# Fitting a nanobody to small nuclear ribonucleoprotein E

Exposed hydrophobic side chains bordered by charges pose a double problem: a binder must cover the greasy surface while giving nearby polar groups partners or access to water. Such a site lies across a helix and neighbouring strands of small nuclear ribonucleoprotein E from Agaricomycotina. All structures and outcomes here are computed, and real binding may differ.

Target: MSGRKVMVQPINIIFSHLQKHNRVAIWLYDNNDFRIEAYIIGFDEFMNVVLDDAEEVYDCGAKPGKEVPPRRELGRILLKGDNITLIQPVTA

Starting nanobody: QVQLQESGGGLVMTGGSLRLSCAVSGRTFSVSTMAWFRQAPGKEREFVSGMLLRRGRTYSADSVKDRFTISRDKTKNTVYLQMNSLKPEDTAVYYCAAISARRAFFSIKGEFYDYWGQGTQVTVSS

The predicted pose of the binder on its target:
Amino acid sequence: MSGRKVMVQPINIIFSHLQKHNRVAIWLYDNNDFRIEAYIIGFDEFMNVVLDDAEEVYDCGAKPGKEVPPRRELGRILLKGDNITLIQPVTA
Amino acid sequence: QVQLQESGGGLVMTGGSLRLSCAVSGRTFSVSTMAWFRQAPGKEREFVSGMLLRRGRTYSADSVKDRFTISRDKTKNTVYLQMNSLKPEDTAVYYCAAISARRAFFSIKGEFYDYWGQGTQVTVSS
């Protein structure tokens, strides 16, 4: 039986990224135009996260022959957990 | 408004155990997050272990997670750090810190902690 449809151990994954201070890519619900890249520096029990050095990154929405907009620096932001689809490390 | 008082530090031999206590006092206001930090001579202060108090979820640094346990006694407004299998590298001043309840929030960065105790020395001898 698997009666649960959630990301596996989501809050522990967030803590791991926070502790390791690795940069993460965050994909947003129903949004194919950009992702957020940032460091996770805090979170709450509802998976809302505080991000540092956050950037909007547009290369995931790139189309052939069109310029990709430059990254947009956001600084320190709060991201509501309900908007998060996926968190993964940014590979060097 | 909120005051934190650590106790339980001291000298212990390698392999020994200590339990640190952090008493929380103050009126009409509670805290949402309690954490222990430590600072060894010549090193920066580092996160050790912490707890989101509402549901009791705990998080510990990888370097101590198999040996240290954070817990609390709700009736005494006290948070504990049980330290087992102590090593000389655990020698440090240990600080209790708290985040106010209005910011129900967990972080390992000290800048987010509103209240700090004065620290208690733990010395682990060989």
């Amino acid at each position: 039986m698997s009666g649960r449809k959630v990301m596996v151990q989501p809050i522990n994954i967030i803590f791991s990224h926070l502790q390791k201070h690795n940069r993460v890519a965050i994909w947003l619900y129903d949004n194919n135009d950009f992702r957020i890249e940032a460091y996770i520096i805090g979170f709450d029990e509802f998976m809302n996260v505080v991000l540092d050095d956050a950037e909007e990154v547009y290369d995931c929405g790139a189309k052939p022959g069109k310029e990709v907009p430059p990254r947009r620096e956001l600084g320190r932001i709060l991201l509501k957990g309900d908007n998060i689809t996926l968190i993964q490390p940014v590979t060097a | 408004q909120v005051q934190l008082q650590e106790s339980g530090g001291g000298l212990v031999m390698t392999g020994g155990s200590l339990r640190l206590s952090c008493a929380v006092s103050g009126r009409t206001f509670s805290v949402s997050t309690m954490a222990w930090f430590r600072q060894a001579p010549g090193k920066e202060r580092e996160f050790v272990s912490g707890m989101l108090l509402r549901r009791g979820r705990t998080y510990s640094a990888d370097s101590v997670k198999d040996r240290f346990t954070i817990s609390r006694d709700k009736t005494k407004n006290t948070v504990y750090l049980q330290m087992n299998s102590l090593k000389p590298e655990d020698t440090a001043v240990y600080y209790c810190a708290a985040i106010s309840a209005r910011r129900a929030f967990f972080s390992i960065k000290g800048e987010f902690y509103d209240y700090w105790g004065q620290g208690t020395q733990v010395t682990v001898s060989s």

Residues are numbered sequentially along each chain, not by an antibody scheme. Every change is made in the nanobody, and each variant is compared with the reference, the best design so far.

## R54L, R55H and Y59V

In the CDR2 loop, Arg54 grazes the target's Glu45 and Arg55 rests against it, while Tyr59 lies on the target's Phe15 and Phe43. Introducing R54L, R55H and Y59V is predicted to lower binding. No reliable pose emerges. Losing positive charge near an acid and losing an aromatic ring could both matter, but their effects cannot be separated.

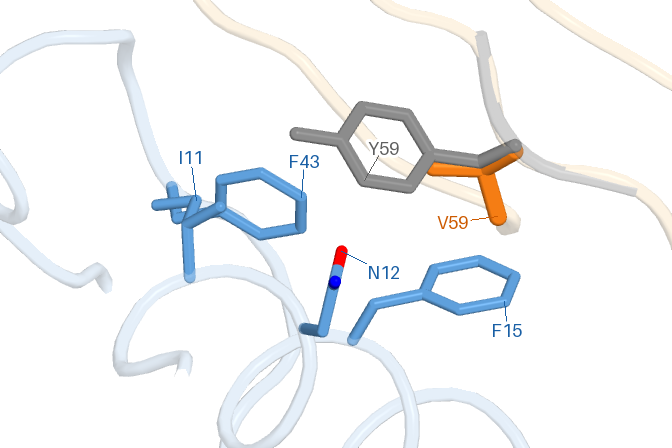
Y59V laid onto the reference pose near Ile11, Asn12, Phe15 and Phe43, with the old side chain gray, the new one orange and target residues blue. In every panel, a dashed line is a polar contact in that particular model; the discussion ignores those that don't recur across predictions.

## F106P

Phe106, in CDR3, contacts the target's Phe15 and Phe43, and its backbone hydrogen-bonds to that of Phe43. The F106P variant is predicted to be a much weaker binder, with no dependable placement. Proline lacks an amide hydrogen and restricts the backbone, so it probably disrupts this pairing as well as removing the aromatic ring.

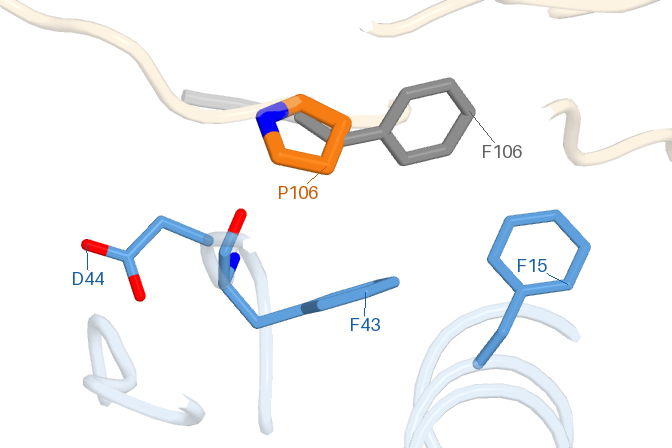
F106P beside the target's Phe15, Phe43 and Asp44.

## L52H, Y59V and F105H

Leu52 in CDR2 brushes the target's Glu45, Tyr59 covers Phe15 and Phe43, and Phe105 in CDR3 sits on Gly42, Phe43 and Val50. With L52H, Y59V and F105H, the modelled interaction is severely undermined, and the pose becomes uncertain. Polar histidines and a short valine may cover the hydrophobic patch poorly, though no single change can be blamed.

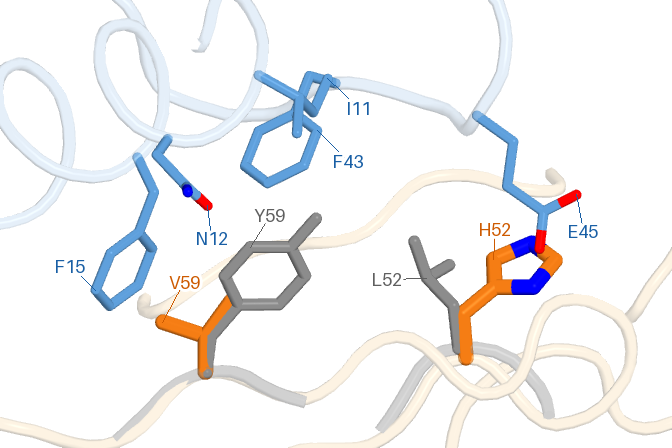
Y59V and L52H laid onto the reference pose near the target's Ile11, Asn12, Phe15, Phe43 and Glu45.

## R57Y, F105W and F112L

Arg57 in CDR2 just reaches the target's Ile11. In CDR3, Phe105 covers Gly42, Phe43 and Val50, and Phe112 leans on Ile41. Introducing R57Y, F105W and F112L is expected to reduce binding. The model finds no convincing pose. Tryptophan may be too bulky or leucine too small, but the combination leaves this open.

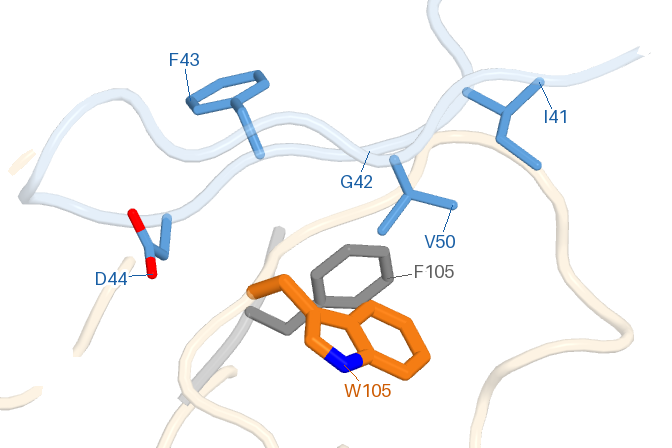
F105W laid onto the reference pose near the target's Ile41, Gly42, Phe43, Asp44 and Val50.

## Y59E

Tyr59 rests its ring on the target's Phe15 and Phe43. The Y59E variant is computed to be the weaker binder and has no trustworthy pose. Glutamate is costly to strip of water against nonpolar rings. The earlier losses involving valine are also consistent with a need for a broad aromatic side chain here.

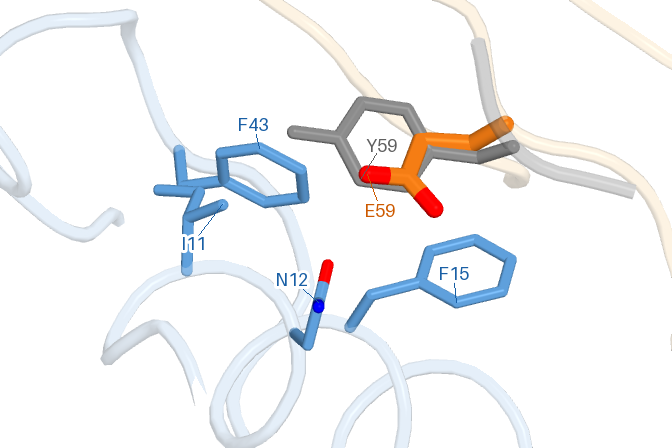
Y59E beside the target's Ile11, Asn12, Phe15 and Phe43.

## F105P

Phe105 spans the target's Gly42, Phe43 and Val50. Due to F105P, the predicted interaction is undermined. Proline keeps only the Val50 contact, probably because its small ring cannot reach across the strand surface.

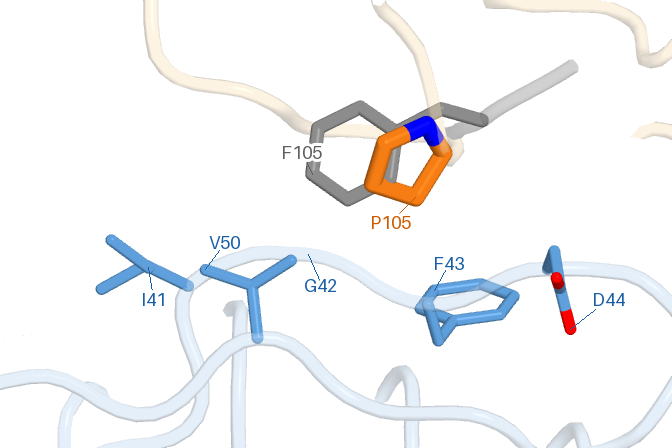
F105P beside the target's Ile41, Gly42, Phe43, Asp44 and Val50.

## F106I

Phe106 combines packing on the target's Phe15 and Phe43 with a backbone hydrogen bond. Introducing F106I is predicted to leave binding about intact. Isoleucine loses Phe15 but retains both the packing and the backbone bond with Phe43, suggesting that aromaticity is dispensable here. The reference keeps Phe106.

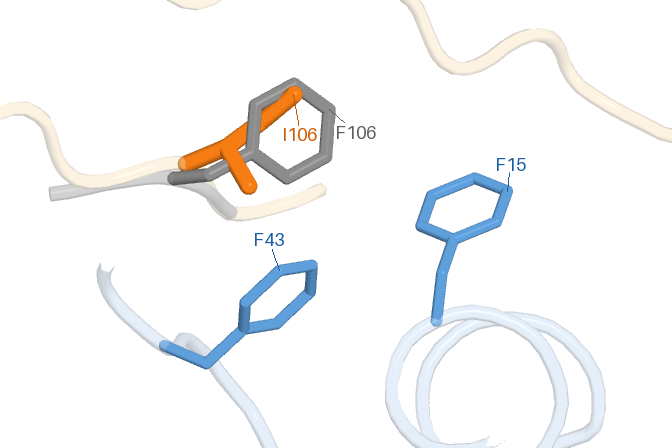
F106I beside the target's Phe15 and Phe43.

## F106K

The same Phe106, set against the target's Phe15 and Phe43, now becomes lysine. The F106K variant is expected to bind far more weakly and cannot be placed with confidence. Lysine can make backbone hydrogen bonds just as isoleucine can, so the likely problem is its charge in a hydrophobic spot.

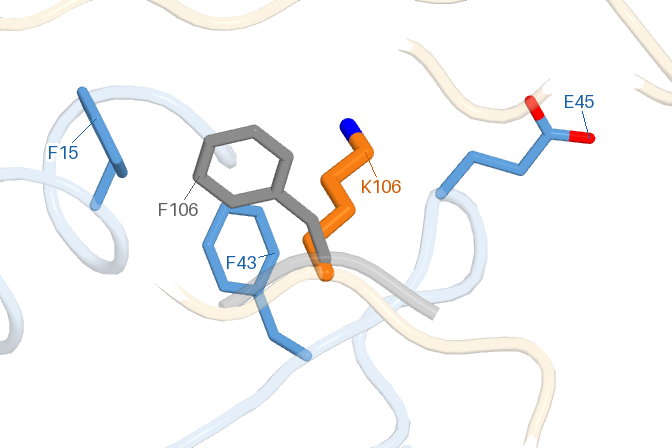
F106K beside the target's Phe15, Phe43 and Glu45.

## R54K

Arg54 makes only glancing contact with the target's Glu45. With R54K, the modelled interaction is essentially undisturbed. Lysine touches Glu45 just as lightly, and one long, positive side chain apparently substitutes for another. The reference retains Arg54.

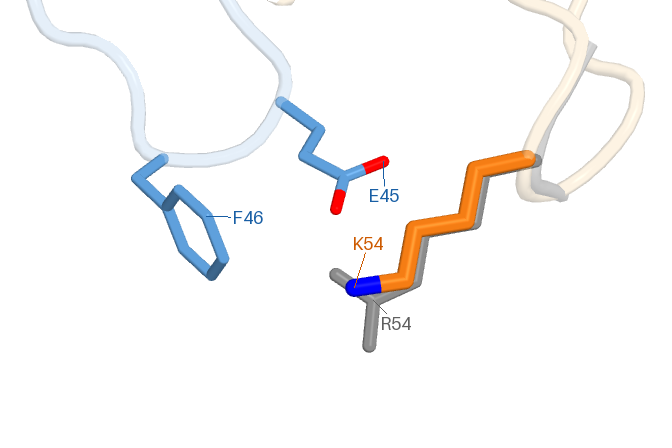
R54K beside the target's Glu45 and Phe46.

## K109R

Lys109, in CDR3, lies against the target's Ile41. Introducing K109R is predicted to raise binding. Arginine keeps that contact and adds a salt bridge to the target's Asp52. Its longer reach and broad charged tip probably make the bridge possible, outweighing the like charge of the target's nearby Arg76. This variant becomes the reference.

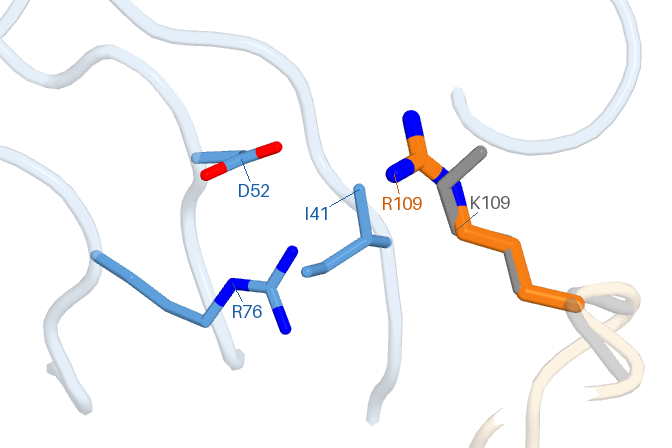
K109R beside the target's Ile41, Asp52 and Arg76.

## Y59M, F106L and R109I

Tyr59 and Phe106 both contact the target's Phe15 and Phe43, while Arg109 touches Ile41 and pairs with Asp52. The variant with Y59M, F106L and R109I is computed to be a much weaker binder, without a credible pose. Isoleucine cannot form the salt bridge and both aromatic rings are gone, but each change's share is unknown.

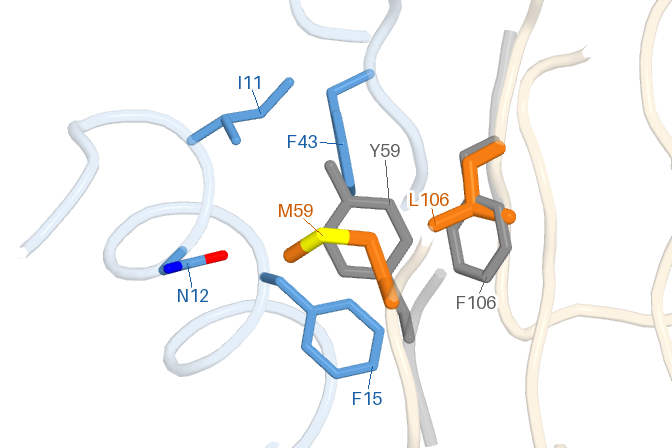
F106L and Y59M beside the target's Ile11, Asn12, Phe15 and Phe43.

## R54G

In the current reference, Arg54 packs against the target's Glu45 and forms a salt bridge with it. Due to R54G, the predicted interaction is badly undermined, and no clear pose remains. Glycine removes the charge and may loosen CDR2. Since lysine was tolerated, a long, positive side chain seems to suit this position.

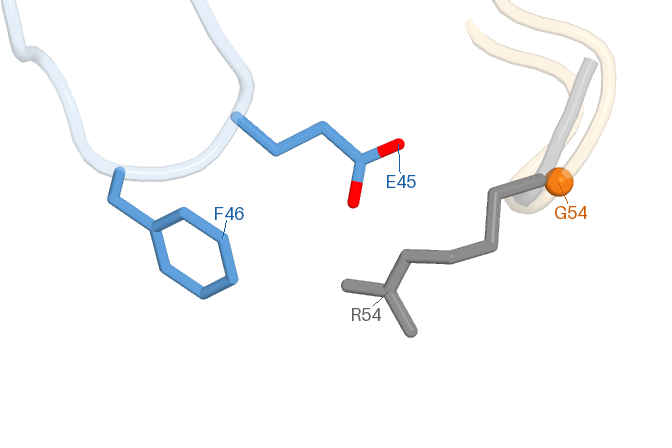
R54G laid onto the reference pose near the target's Glu45 and Phe46.

## L52F, F106L and I108T

The nanobody's Leu52 has no persistent target contact, Phe106 sits on Phe15 and Phe43, and Ile108 in CDR3 touches Leu18. Introducing L52F, F106L and I108T is expected to strengthen binding.

Phe52 reaches the target's Phe43, Asp44 and Glu45. Leu106 preserves the packing and backbone bond, so leucine can be accommodated despite its presence in an earlier loss. Thr108 touches Leu18 and Gln19. The added coverage by Phe52 is a plausible cause, although it is not tested alone. All three changes enter the reference.

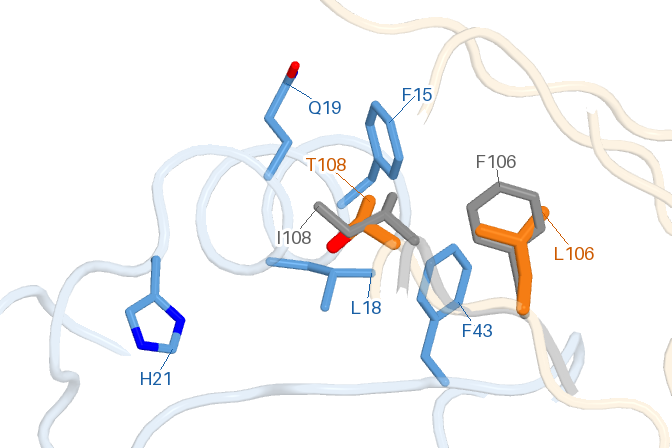
F106L and I108T beside the target's Phe15, Leu18, Gln19, His21 and Phe43.

## I99V

Ile99, near the base of CDR3, makes no lasting contact with the target. The I99V variant is predicted to be the stronger binder. Valine makes none either, but the nanobody's Phe112 gains packing on the target's Gly42 and Val50. The smaller side chain may let the loop settle differently. Val99 is carried forward.

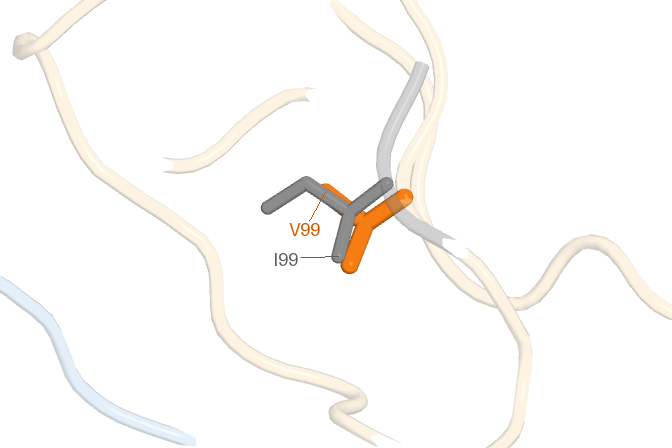
I99V, with no target residue close enough to be drawn.

## V31I, S107T and F112L

Val31 in CDR1 has no regular target contact. In CDR3, Ser107 hydrogen-bonds to the backbone of the target's Ile41, and Phe112 covers Ile41, Gly42 and Val50. With V31I, S107T and F112L, the computed interaction is undermined.

Ile31 makes no steady contact and Thr107 keeps the hydrogen bond, but Leu112 only skims Ile41 and Arg76. The pose shifts, and Phe105 loses contact with the target's Asp44 and Leu78. Removing the ring at 112 is the likeliest cause, though it is not isolated.

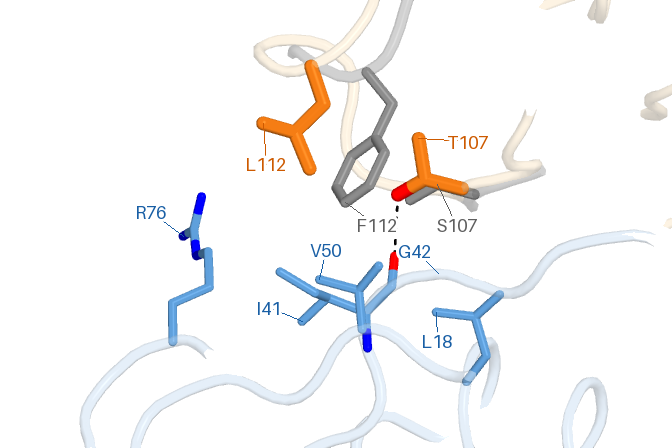
F112L and S107T beside the target's Leu18, Ile41, Gly42, Val50 and Arg76.

## R57S

Arg57 lightly touches the target's Ile11 and Asn12. Introducing R57S is predicted to leave binding much as it was. Serine merely grazes Glu45, suggesting that this position contributes little. The reference keeps Arg57.

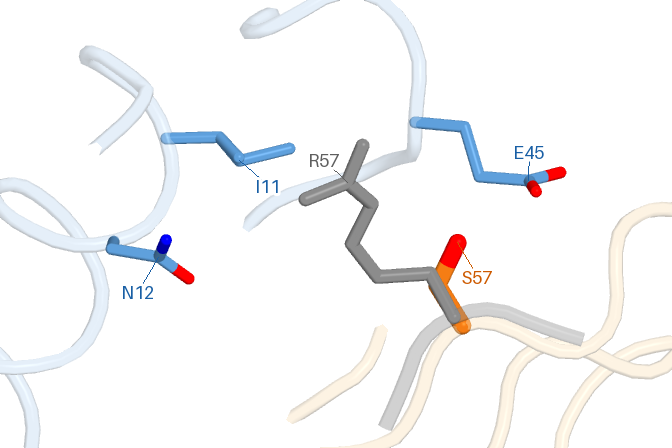
R57S beside the target's Ile11, Asn12 and Glu45.

## The resulting design

The best design carries L52F, I99V, F106L, I108T and K109R. Its interface is modelled with confidence, and its predicted binding is far better than that of the starting nanobody.

Final nanobody: QVQLQESGGGLVMTGGSLRLSCAVSGRTFSVSTMAWFRQAPGKEREFVSGMFLRRGRTYSADSVKDRFTISRDKTKNTVYLQMNSLKPEDTAVYYCAAVSARRAFLSTRGEFYDYWGQGTQVTVSS

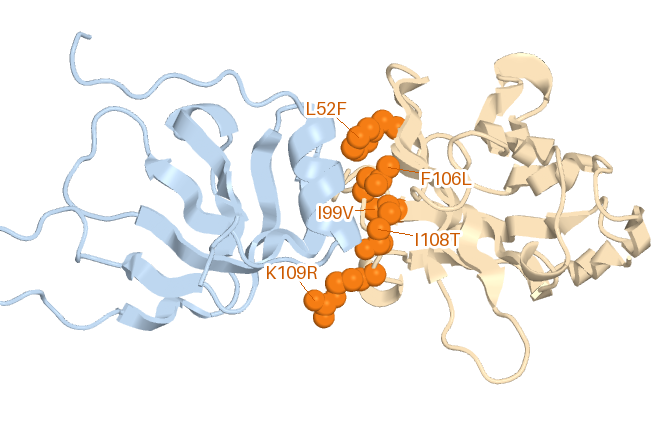
The whole final complex, with the target pale blue, the nanobody pale orange and side chains that differ from the start as orange spheres.

## What this target wants

The predictions favor hydrophobic cover over the target's Phe15 and Phe43, supplied by the nanobody's Tyr59, Phe52, Leu106 and framework Phe47. Position 106 accepts aromatic or aliphatic side chains, with its backbone paired to Phe43. Broad rings appear best at 105 and 112, over the strand surface around Val50, and a small valine at 99 seems to help Phe112 fit.

Around this core, the predictions favor complementary polar groups. Arg109 pairs with the target's Asp52, and Glu111 with Arg76. Ser107 and Asp62 hydrogen-bond to the target's Ile41 backbone and Gln19, respectively. Near Glu45, Arg55 provides packing, and position 54 suits arginine or lysine even though it makes no steady contact in the final model.

They disfavor charge against the aromatic patch, as with glutamate at 59 or lysine at 106, along with proline at 105 or 106 and glycine at 54.